Side-chain replacements in a minibinder against a THUMP domain-containing protein

The starting design is a 94-residue minibinder that lays two helices against a mostly helical face of its target, a THUMP domain-containing protein from Candidatus Marsarchaeota group 2. All structures and outcomes here are computed predictions, and none has been confirmed by experiment.

Target sequence: MGEHTLLVFTRMNREANAYYEFLDATQTLQLQVAQTIKTHSPGILILRVVFEGDLTTALREAFRKHIWLLRSLLKVTKADRVVDVDDEESISGLSAWINTWLNGAKYRITVHRVKNQETKARLIHLITSSIAAPVDLEAYEREVIMYLVDSKLYLTLGSENEISIQKLESYDDFDKSFS

Starting design: MSKEEVKEIIEFFNKSVNELADGKNKLKKKAKGKEKELIKKALAAMRKLNDIYYPVRGKLSKMPEEEGKKLLEELKKAHAEALKVIEDGIKKVK

Computed backbone of the complex, before any changes:
Amino acid sequence: MGEHTLLVFTRMNREANAYYEFLDATQTLQLQVAQTIKTHSPGILILRVVFEGDLTTALREAFRKHIWLLRSLLKVTKADRVVDVDDEESISGLSAWINTWLNGAKYRITVHRVKNQETKARLIHLITSSIAAPVDLEAYEREVIMYLVDSKLYLTLGSENEISIQKLESYDDFDKSFS
Amino acid sequence: MSKEEVKEIIEFFNKSVNELADGKNKLKKKAKGKEKELIKKALAAMRKLNDIYYPVRGKLSKMPEEEGKKLLEELKKAHAEALKVIEDGIKKVK
Repeated sequence: MGEHTLLVFTRMNREANAYYEFLDATQTLQLQVAQTIKTHSPGILILRVVFEGDLTTALREAFRKHIWLLRSLLKVTKADRVVDVDDEESISGLSAWINTWLNGAKYRITVHRVKNQETKARLIHLITSSIAAPVDLEAYEREVIMYLVDSKLYLTLGSENEISIQKLESYDDFDKSFS
Repeated sequence: MSKEEVKEIIEFFNKSVNELADGKNKLKKKAKGKEKELIKKALAAMRKLNDIYYPVRGKLSKMPEEEGKKLLEELKKAHAEALKVIEDGIKKVK
């Protein structure tokens, strides 16, 4: 339906500021925030939003137009799937879905916020169990991105579904001279 | 505050930031990569509005009317100061 899950990355202890920056920057979109979920991770919020159409393109355009507002908001990532980290059956089930999306393209998996190497290796093993496409860490064509937040894995298919505020403007415009 | 008073503050802030951003872009265009201190000064002045507004943005509806009036006055003053910095900067650049 038009419902989406967003990971919203913010400056530490500026989550509320970033949330309202998001609302103000997107106020001209037909975008409804259905739920705001605070996490136990400083600098991360989860938003459930309703939007018809290409959300990532609309957000990128809105953020570009209002870039000077965005001081505390750092990055927004659209999660295409969310699963419990302990639900190995559901995680393995994602492998076929990812394989279909890859369609034989060389790929890379990027896993964020998993410090335990055994856990990271296990997650990668489960996620790749039904993938036939070749892995290429340097010359990959497609990227699968995972974030572990509050015992849930948020999966994003494609780096184009991550919007970094810093990348949206030239460094001259924002001049990182402070903040 | 009433819905109308909250709307007034939000609309003022958004209009102010858009006007100031347009002025800052004009200044940057005229400076052509020079006069970086003028641009930093303009950005710092504009950021004062964000620093006043966003800490209370989520609490506007619960703000007493008198505090809301002071907030709007503070935003108007910050806007005027930022606009002056930008306009002075534009005059200094040929």

On binder helix 1, Phe13 rests against target Leu69, Val17 against Trp68 and Leu69, and Ala21 against Trp68, while Asn14 hydrogen-bonds to target Gln27. On helix 2, Asp51 forms a salt bridge with target Arg71, and Arg47 lies against that same arginine despite their shared charge. Binder Tyr54 covers target Asn17, Tyr20, Glu21 and Asp24, with a hydrogen bond to the last. In the loop that follows, binder Arg57 leans on target Tyr20.

Variant 1. G58D, in the binder loop after helix 2, is predicted to weaken binding relative to the starting design. Gly58 only grazes target Tyr20, and with aspartate the binder cannot be placed reliably, so there are no new contacts to read. Glycine allows backbone angles and close approaches that other residues do not, and the loop may depend on either. The starting design remains the running best.

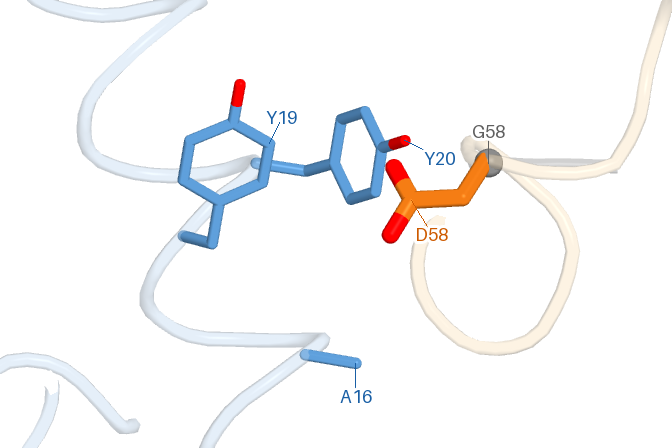
G58D laid onto the earlier pose, with the old residue in gray, the new side chain in orange and target Ala16, Tyr19 and Tyr20 in blue. Here and below, any dashes link polar atoms that lie close in one sampled model; the text counts only contacts that most of the models share.

Variant 2. R57Q, one position earlier in the loop, ranks worse than the running best and is set aside. Binder Arg57 lies against target Tyr20, whereas the glutamine variant has no dependable docked position. Glutamine is polar but shorter and uncharged, so it plausibly offers an aromatic ring less than the flat, cationic tip of arginine does.

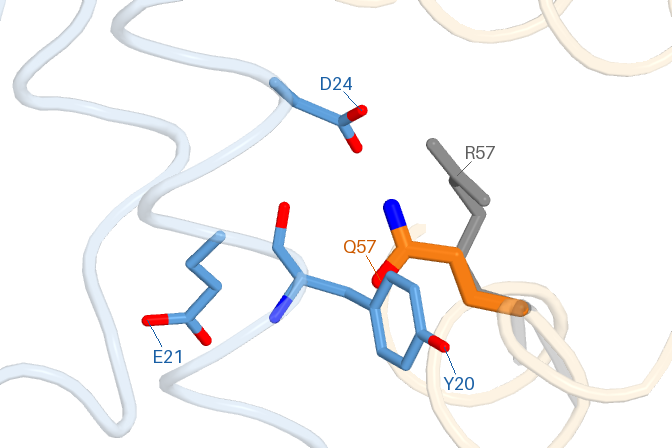
R57Q laid onto the earlier pose, beside target Tyr20, Glu21 and Asp24.

Variant 3. With K28L, toward the end of helix 1, the design is expected to be a weaker binder. Binder Lys28 makes only glancing contact with target Asp172 and Asp173, and the leucine variant's placement is uncertain. Opposite charges attract without tight packing, so the lysine may contribute more near this acidic patch than its contacts suggest. Lys28 stays.

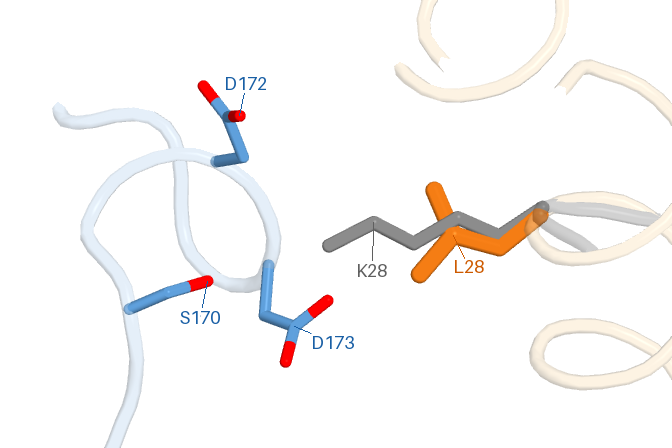
K28L superimposed on the earlier pose, with target Ser170, Asp172 and Asp173.

Variant 4. N14K, on helix 1, is predicted to strengthen binding greatly. Binder Asn14 touches and hydrogen-bonds to target Gln27. Lysine keeps a hydrogen bond to Gln27 and adds one to the backbone of target Asp24. The gain probably comes from the longer reach and from bringing a positive charge toward an acidic residue. It arrives even though the salt bridge between binder Asp51 and target Arg71 is lost. This variant becomes the running best.

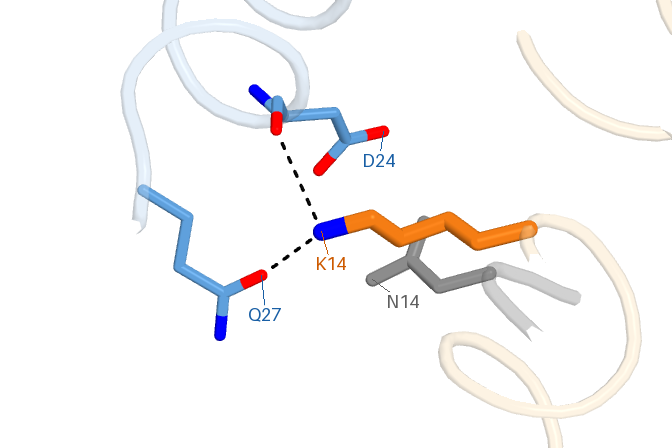
N14K with target Asp24 and Gln27.

Variant 5. The loop replacement R57N ranks far worse than the new running best. In that design, binder Arg57 both rests on target Tyr20 and forms a salt bridge with target Asp24. With asparagine, no trustworthy arrangement of the complex emerges. A short, neutral amide cannot supply the charge pair and likely covers less of the ring. Arginine is retained.

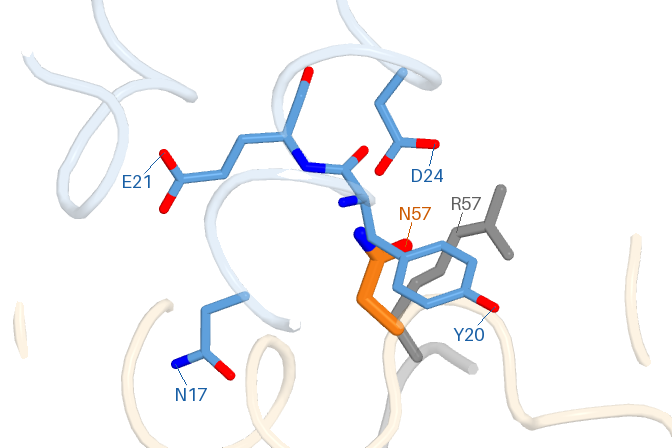
R57N laid onto the earlier pose, with target Asn17, Tyr20, Glu21 and Asp24.

Variant 6. K24M, on helix 1, is predicted to be helpful. Binder Lys24 lies against target Trp68, yet Met24 holds no consistent contact with the target. The binder shifts its pose, and its Asn18 comes to rest against target Gln27. The methionine's own contacts do not explain the gain, which may be an indirect effect of the new seating. K24M is carried forward with N14K.

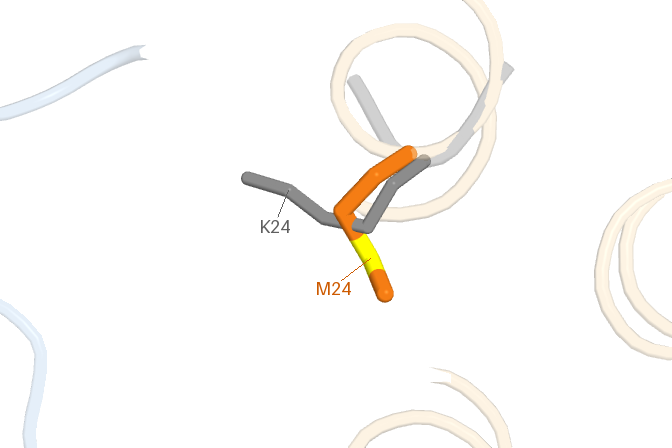
K24M with the old binder laid onto the new pose and no target residue near enough to draw.

Variant 7. R57K keeps the positive charge in the loop and is expected to give a much weaker binder. Arg57 still meets target Tyr20 in the running best, while the lysine variant cannot be positioned with confidence. Charge alone therefore seems insufficient. Lysine ends in a compact amine and lacks the broad guanidinium group that can lie along an aromatic ring. The replacement is dropped.

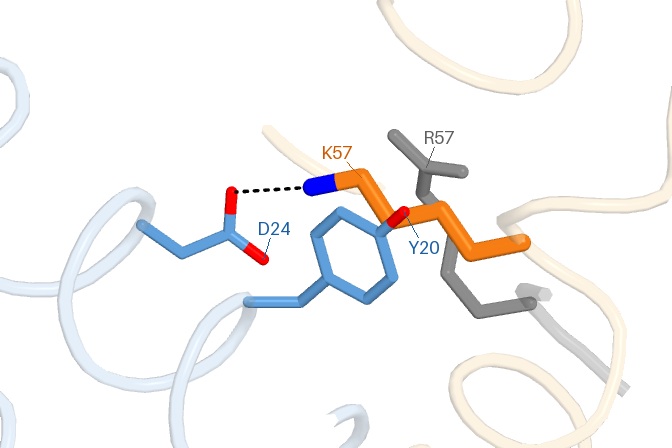
R57K with target Tyr20 and Asp24.

Variant 8. R57A, which trims the same side chain to a methyl group, is predicted to weaken binding sharply. Alanine has little with which to replace the contact between binder Arg57 and target Tyr20, and the modelled complex is unreliable. Shorter reach and lost charge could both contribute. The running best is unchanged.

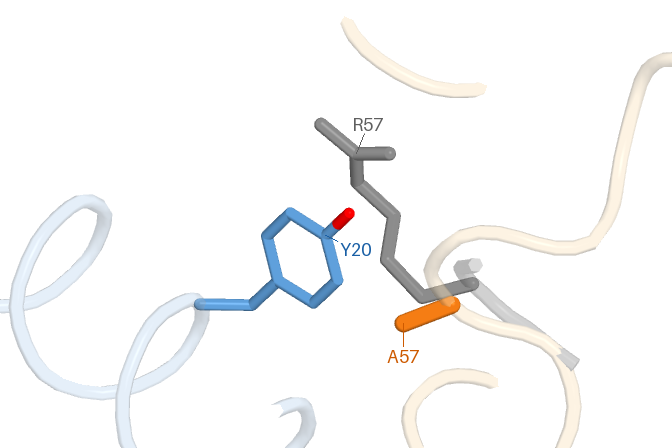
R57A superimposed on the earlier pose, next to target Tyr20.

Variant 9. R57L puts a larger hydrophobic residue at this loop position, and it ranks far worse. If binder Arg57 merely gave target Tyr20 some nonpolar surface, leucine might stand in for it. Instead the variant finds no well-defined pose, which suggests that length, shape or polarity also matters. Leucine is not kept.

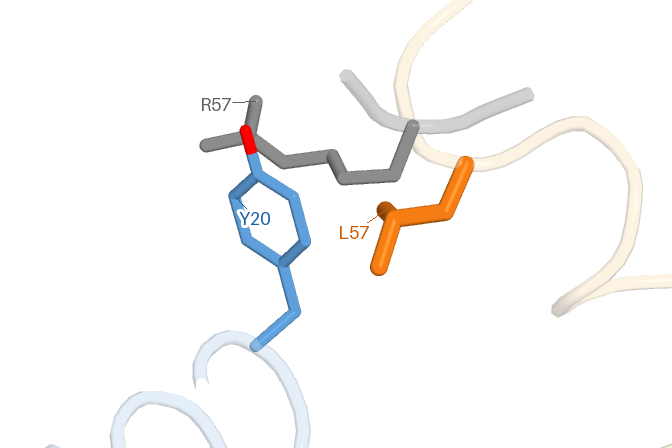
R57L with target Tyr20.

Variant 10. V17M, in the middle of helix 1, is predicted to be very harmful. Binder Val17 touches both Trp68 and Leu69 of the target, whereas methionine keeps only Leu69. Nearby, binder Phe13 leaves target Asp24, Lys14 loses its backbone hydrogen bond to target Gln27, and Asn18 also parts from Gln27. Contacts gained by binder Ala21, Arg47 and Tyr54, with target Trp68, Arg71 and Asp24 respectively, do not compensate. The longer side chain seems to fit poorly and disturb its neighbours, so valine stays.

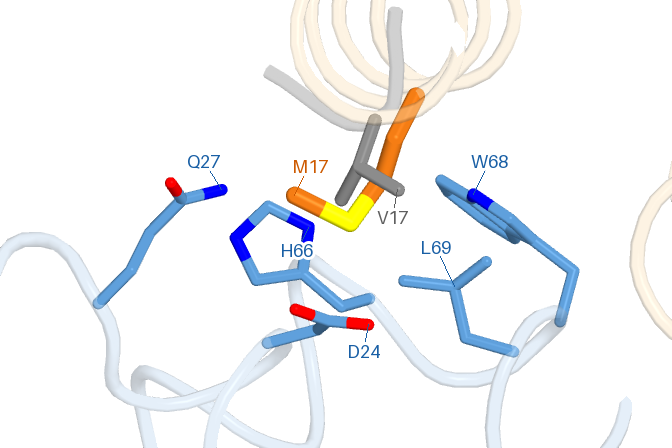
V17M among target Asp24, Gln27, His66, Trp68 and Leu69.

Variant 11. With R57V in the loop, the design is expected to be a far weaker binder. Short, branched valine takes the place of the arginine that lies on target Tyr20, and the binder's position becomes uncertain. Together with the other replacements here, this suggests a need for arginine's combination of reach, flatness and charge. The running best stands.

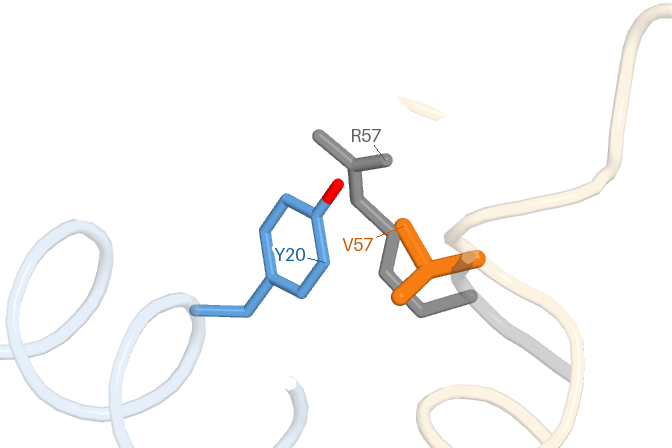
R57V with target Tyr20.

Variant 12. A21T, on helix 1, ranks better. In the running best, binder Ala21 touches target Lys65. Threonine keeps that contact, extends to target His66 and hydrogen-bonds to target Trp68. Its methyl and hydroxyl groups appear to suit a site that offers both packing and a polar partner in a small space. Elsewhere, binder Arg47 gains contact with target Arg71, while binder Asn18 no longer nestles against target Gln27 and binder Asp22 loses its salt bridge with target Lys65. A21T joins the running best.

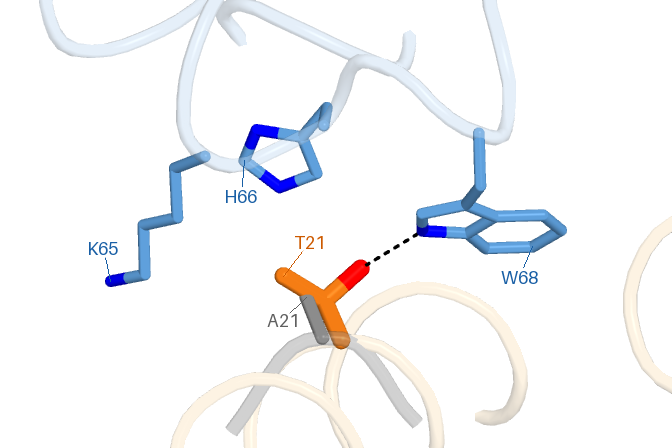
A21T with target Lys65, His66 and Trp68.

Variant 13. N18E, about one turn back along helix 1, is predicted to strengthen binding. Binder Asn18 offers just a hydrogen bond to target Gln27. Glutamate hydrogen-bonds to both Gln27 and His66 and lies against those residues and target Thr28. The salt bridge from binder Asp22 to target Lys65 also returns. The longer side chain probably helps by spanning two stretches of the target that are far apart in sequence. This replacement is carried forward.

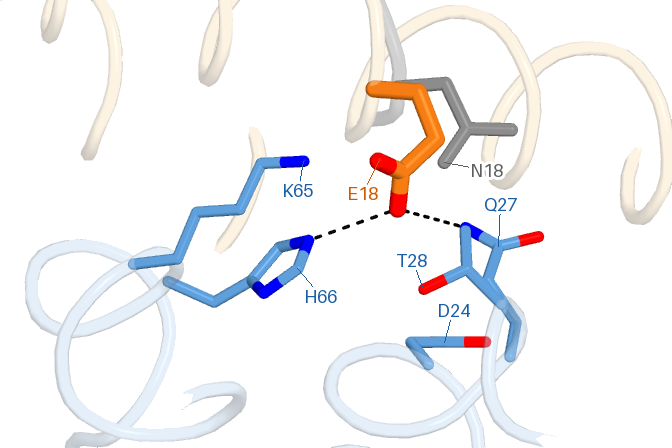
N18E with target Asp24, Gln27, Thr28, Lys65 and His66.

Variant 14. Y54R, on helix 2, is predicted to be harmful. Binder Tyr54 contacts target Asn17, Tyr20, Glu21 and Leu69 and hydrogen-bonds to Asp24. Arginine keeps the first three and forms a salt bridge with Asp24, but gives up Leu69. Binder Phe13 also loses Leu69, and binder Arg47 loses both its hydrogen bond to the target Trp68 backbone and its contact with Arg71. The new charge pair apparently cannot repay the packing that the aromatic ring supports. Tyrosine stays.

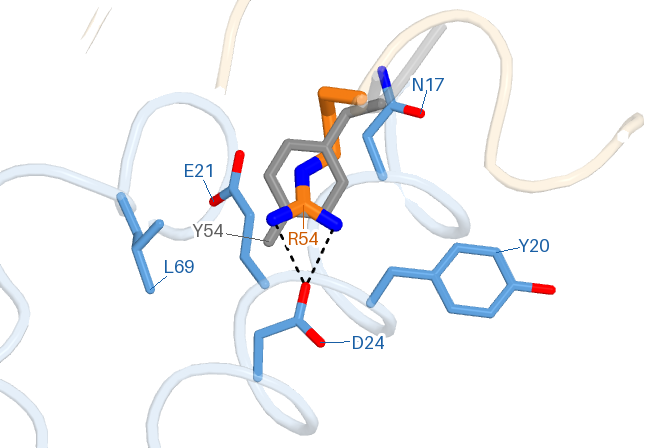
Y54R with target Asn17, Tyr20, Glu21, Asp24 and Leu69.

Variant 15. E18L, on helix 1, is predicted to be harmless, ranking about level with the running best. Leucine still lies against target Gln27 and Thr28, but lacks glutamate's hydrogen bonds to Gln27 and His66 and its packing against the histidine. Filling the space beside Gln27 and Thr28 may matter more than those bonds, or nonpolar burial may offset their loss. With no clear gain, the running best keeps Glu18.

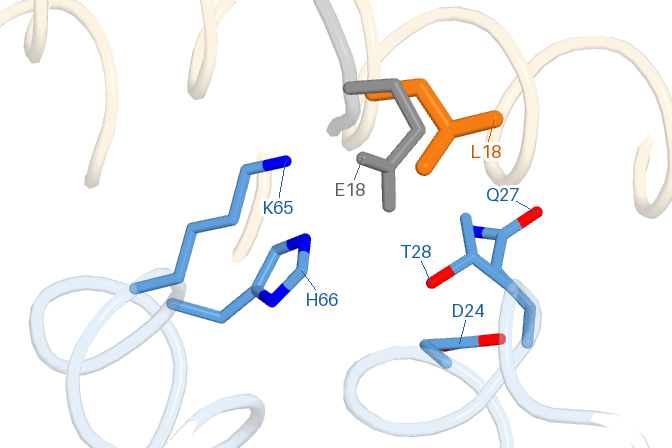
E18L with target Asp24, Gln27, Thr28, Lys65 and His66.

Variant 16. T21R, also on helix 1, ranks far worse. Binder Thr21 fits against target Lys65 and His66 and hydrogen-bonds to Trp68, whereas arginine only rests on Trp68. The pose shifts: binder Phe13 leaves target Asp24, and the hydrogen bonds from the Lys14 backbone and Glu18 to target Gln27 disappear. Binder Asn50 gains a hydrogen bond to the Trp68 backbone. Arginine is probably too large for this site and displaces the helix, and it is not kept.

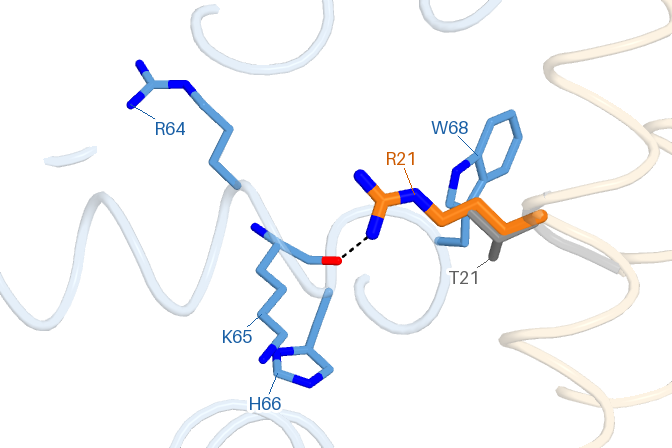
T21R with the old binder laid onto the new pose, showing target Arg64, Lys65, His66 and Trp68.

Variant 17. T21S removes just a methyl group at the same position and is predicted to weaken binding greatly. Serine preserves the contact with target Lys65 and the hydrogen bond to Trp68, but no longer touches His66. Binder Glu18 also stops packing against His66, although binder Val17 now meets it. A hydroxyl alone seems insufficient. Threonine's methyl may fill the space beside the histidine and steady the neighbouring contacts. Threonine stays.

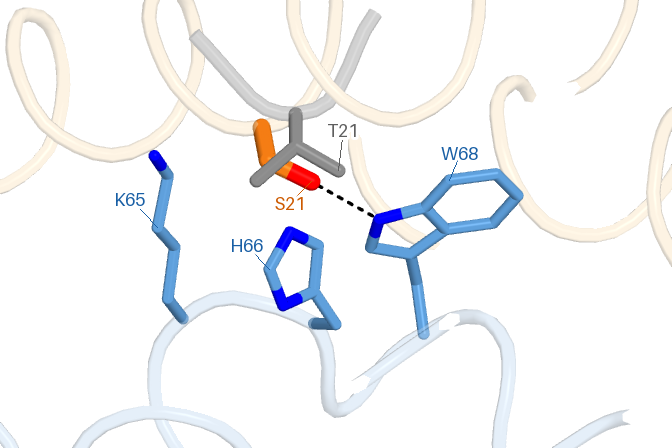
T21S with target Lys65, His66 and Trp68.

The overall best is variant 13, which carries N14K, N18E, A21T and K24M, all on helix 1. It is expected to be a much stronger binder than the starting design, and its interface is predicted with confidence.

Final design: MSKEEVKEIIEFFKKSVEELTDGMNKLKKKAKGKEKELIKKALAAMRKLNDIYYPVRGKLSKMPEEEGKKLLEELKKAHAEALKVIEDGIKKVK

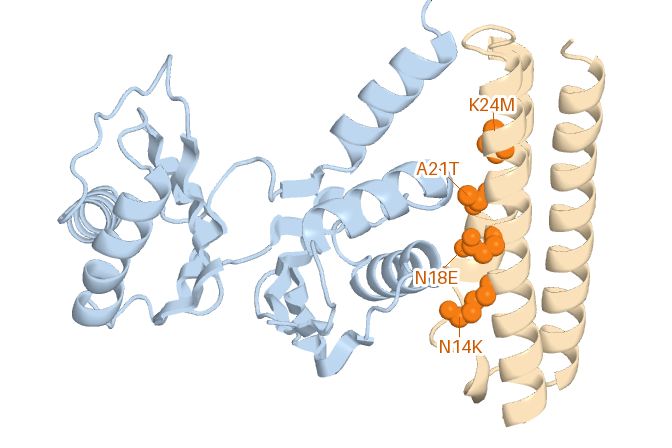
The whole final complex, with the target in pale blue, the binder in pale orange and the side chains that differ from the start as orange spheres.

Against this target, the predictions favor closely fitted side chains on helix 1 where it meets target Lys65 through Leu69. Binder position 17 does better with compact valine than with methionine. Position 21 favors threonine, which both packs and hydrogen-bonds, over alanine, serine or arginine. Near target Asp24, Gln27 and Thr28, the preference is for more reach than asparagine provides: lysine at binder position 14, which forms a salt bridge with Asp24 in the final design, and glutamate or leucine at position 18. Methionine ranks above lysine at binder position 24, though without a steady contact of its own. Lysine is preferred to leucine at position 28, where it ends up paired with target Asp172.

On helix 2 and the following loop, the predictions favor tyrosine at binder position 54, reaching from target Tyr20 to Leu69, arginine at 57 against Tyr20, and glycine at 58. The final interface also includes binder Phe13 on target Asp24 and Leu69, Asp22 and Asn25 at target Lys65, Leu43 and Met46 on target Trp68, and Arg47, Asn50 and Asp51 around target Arg71, although no variant tests these positions. The changes predicted to be most costly are methionine at binder position 17, serine or arginine at 21, and replacing Arg57, even with lysine. Arginine at 54, leucine at 28 and aspartate at 58 are also disfavored.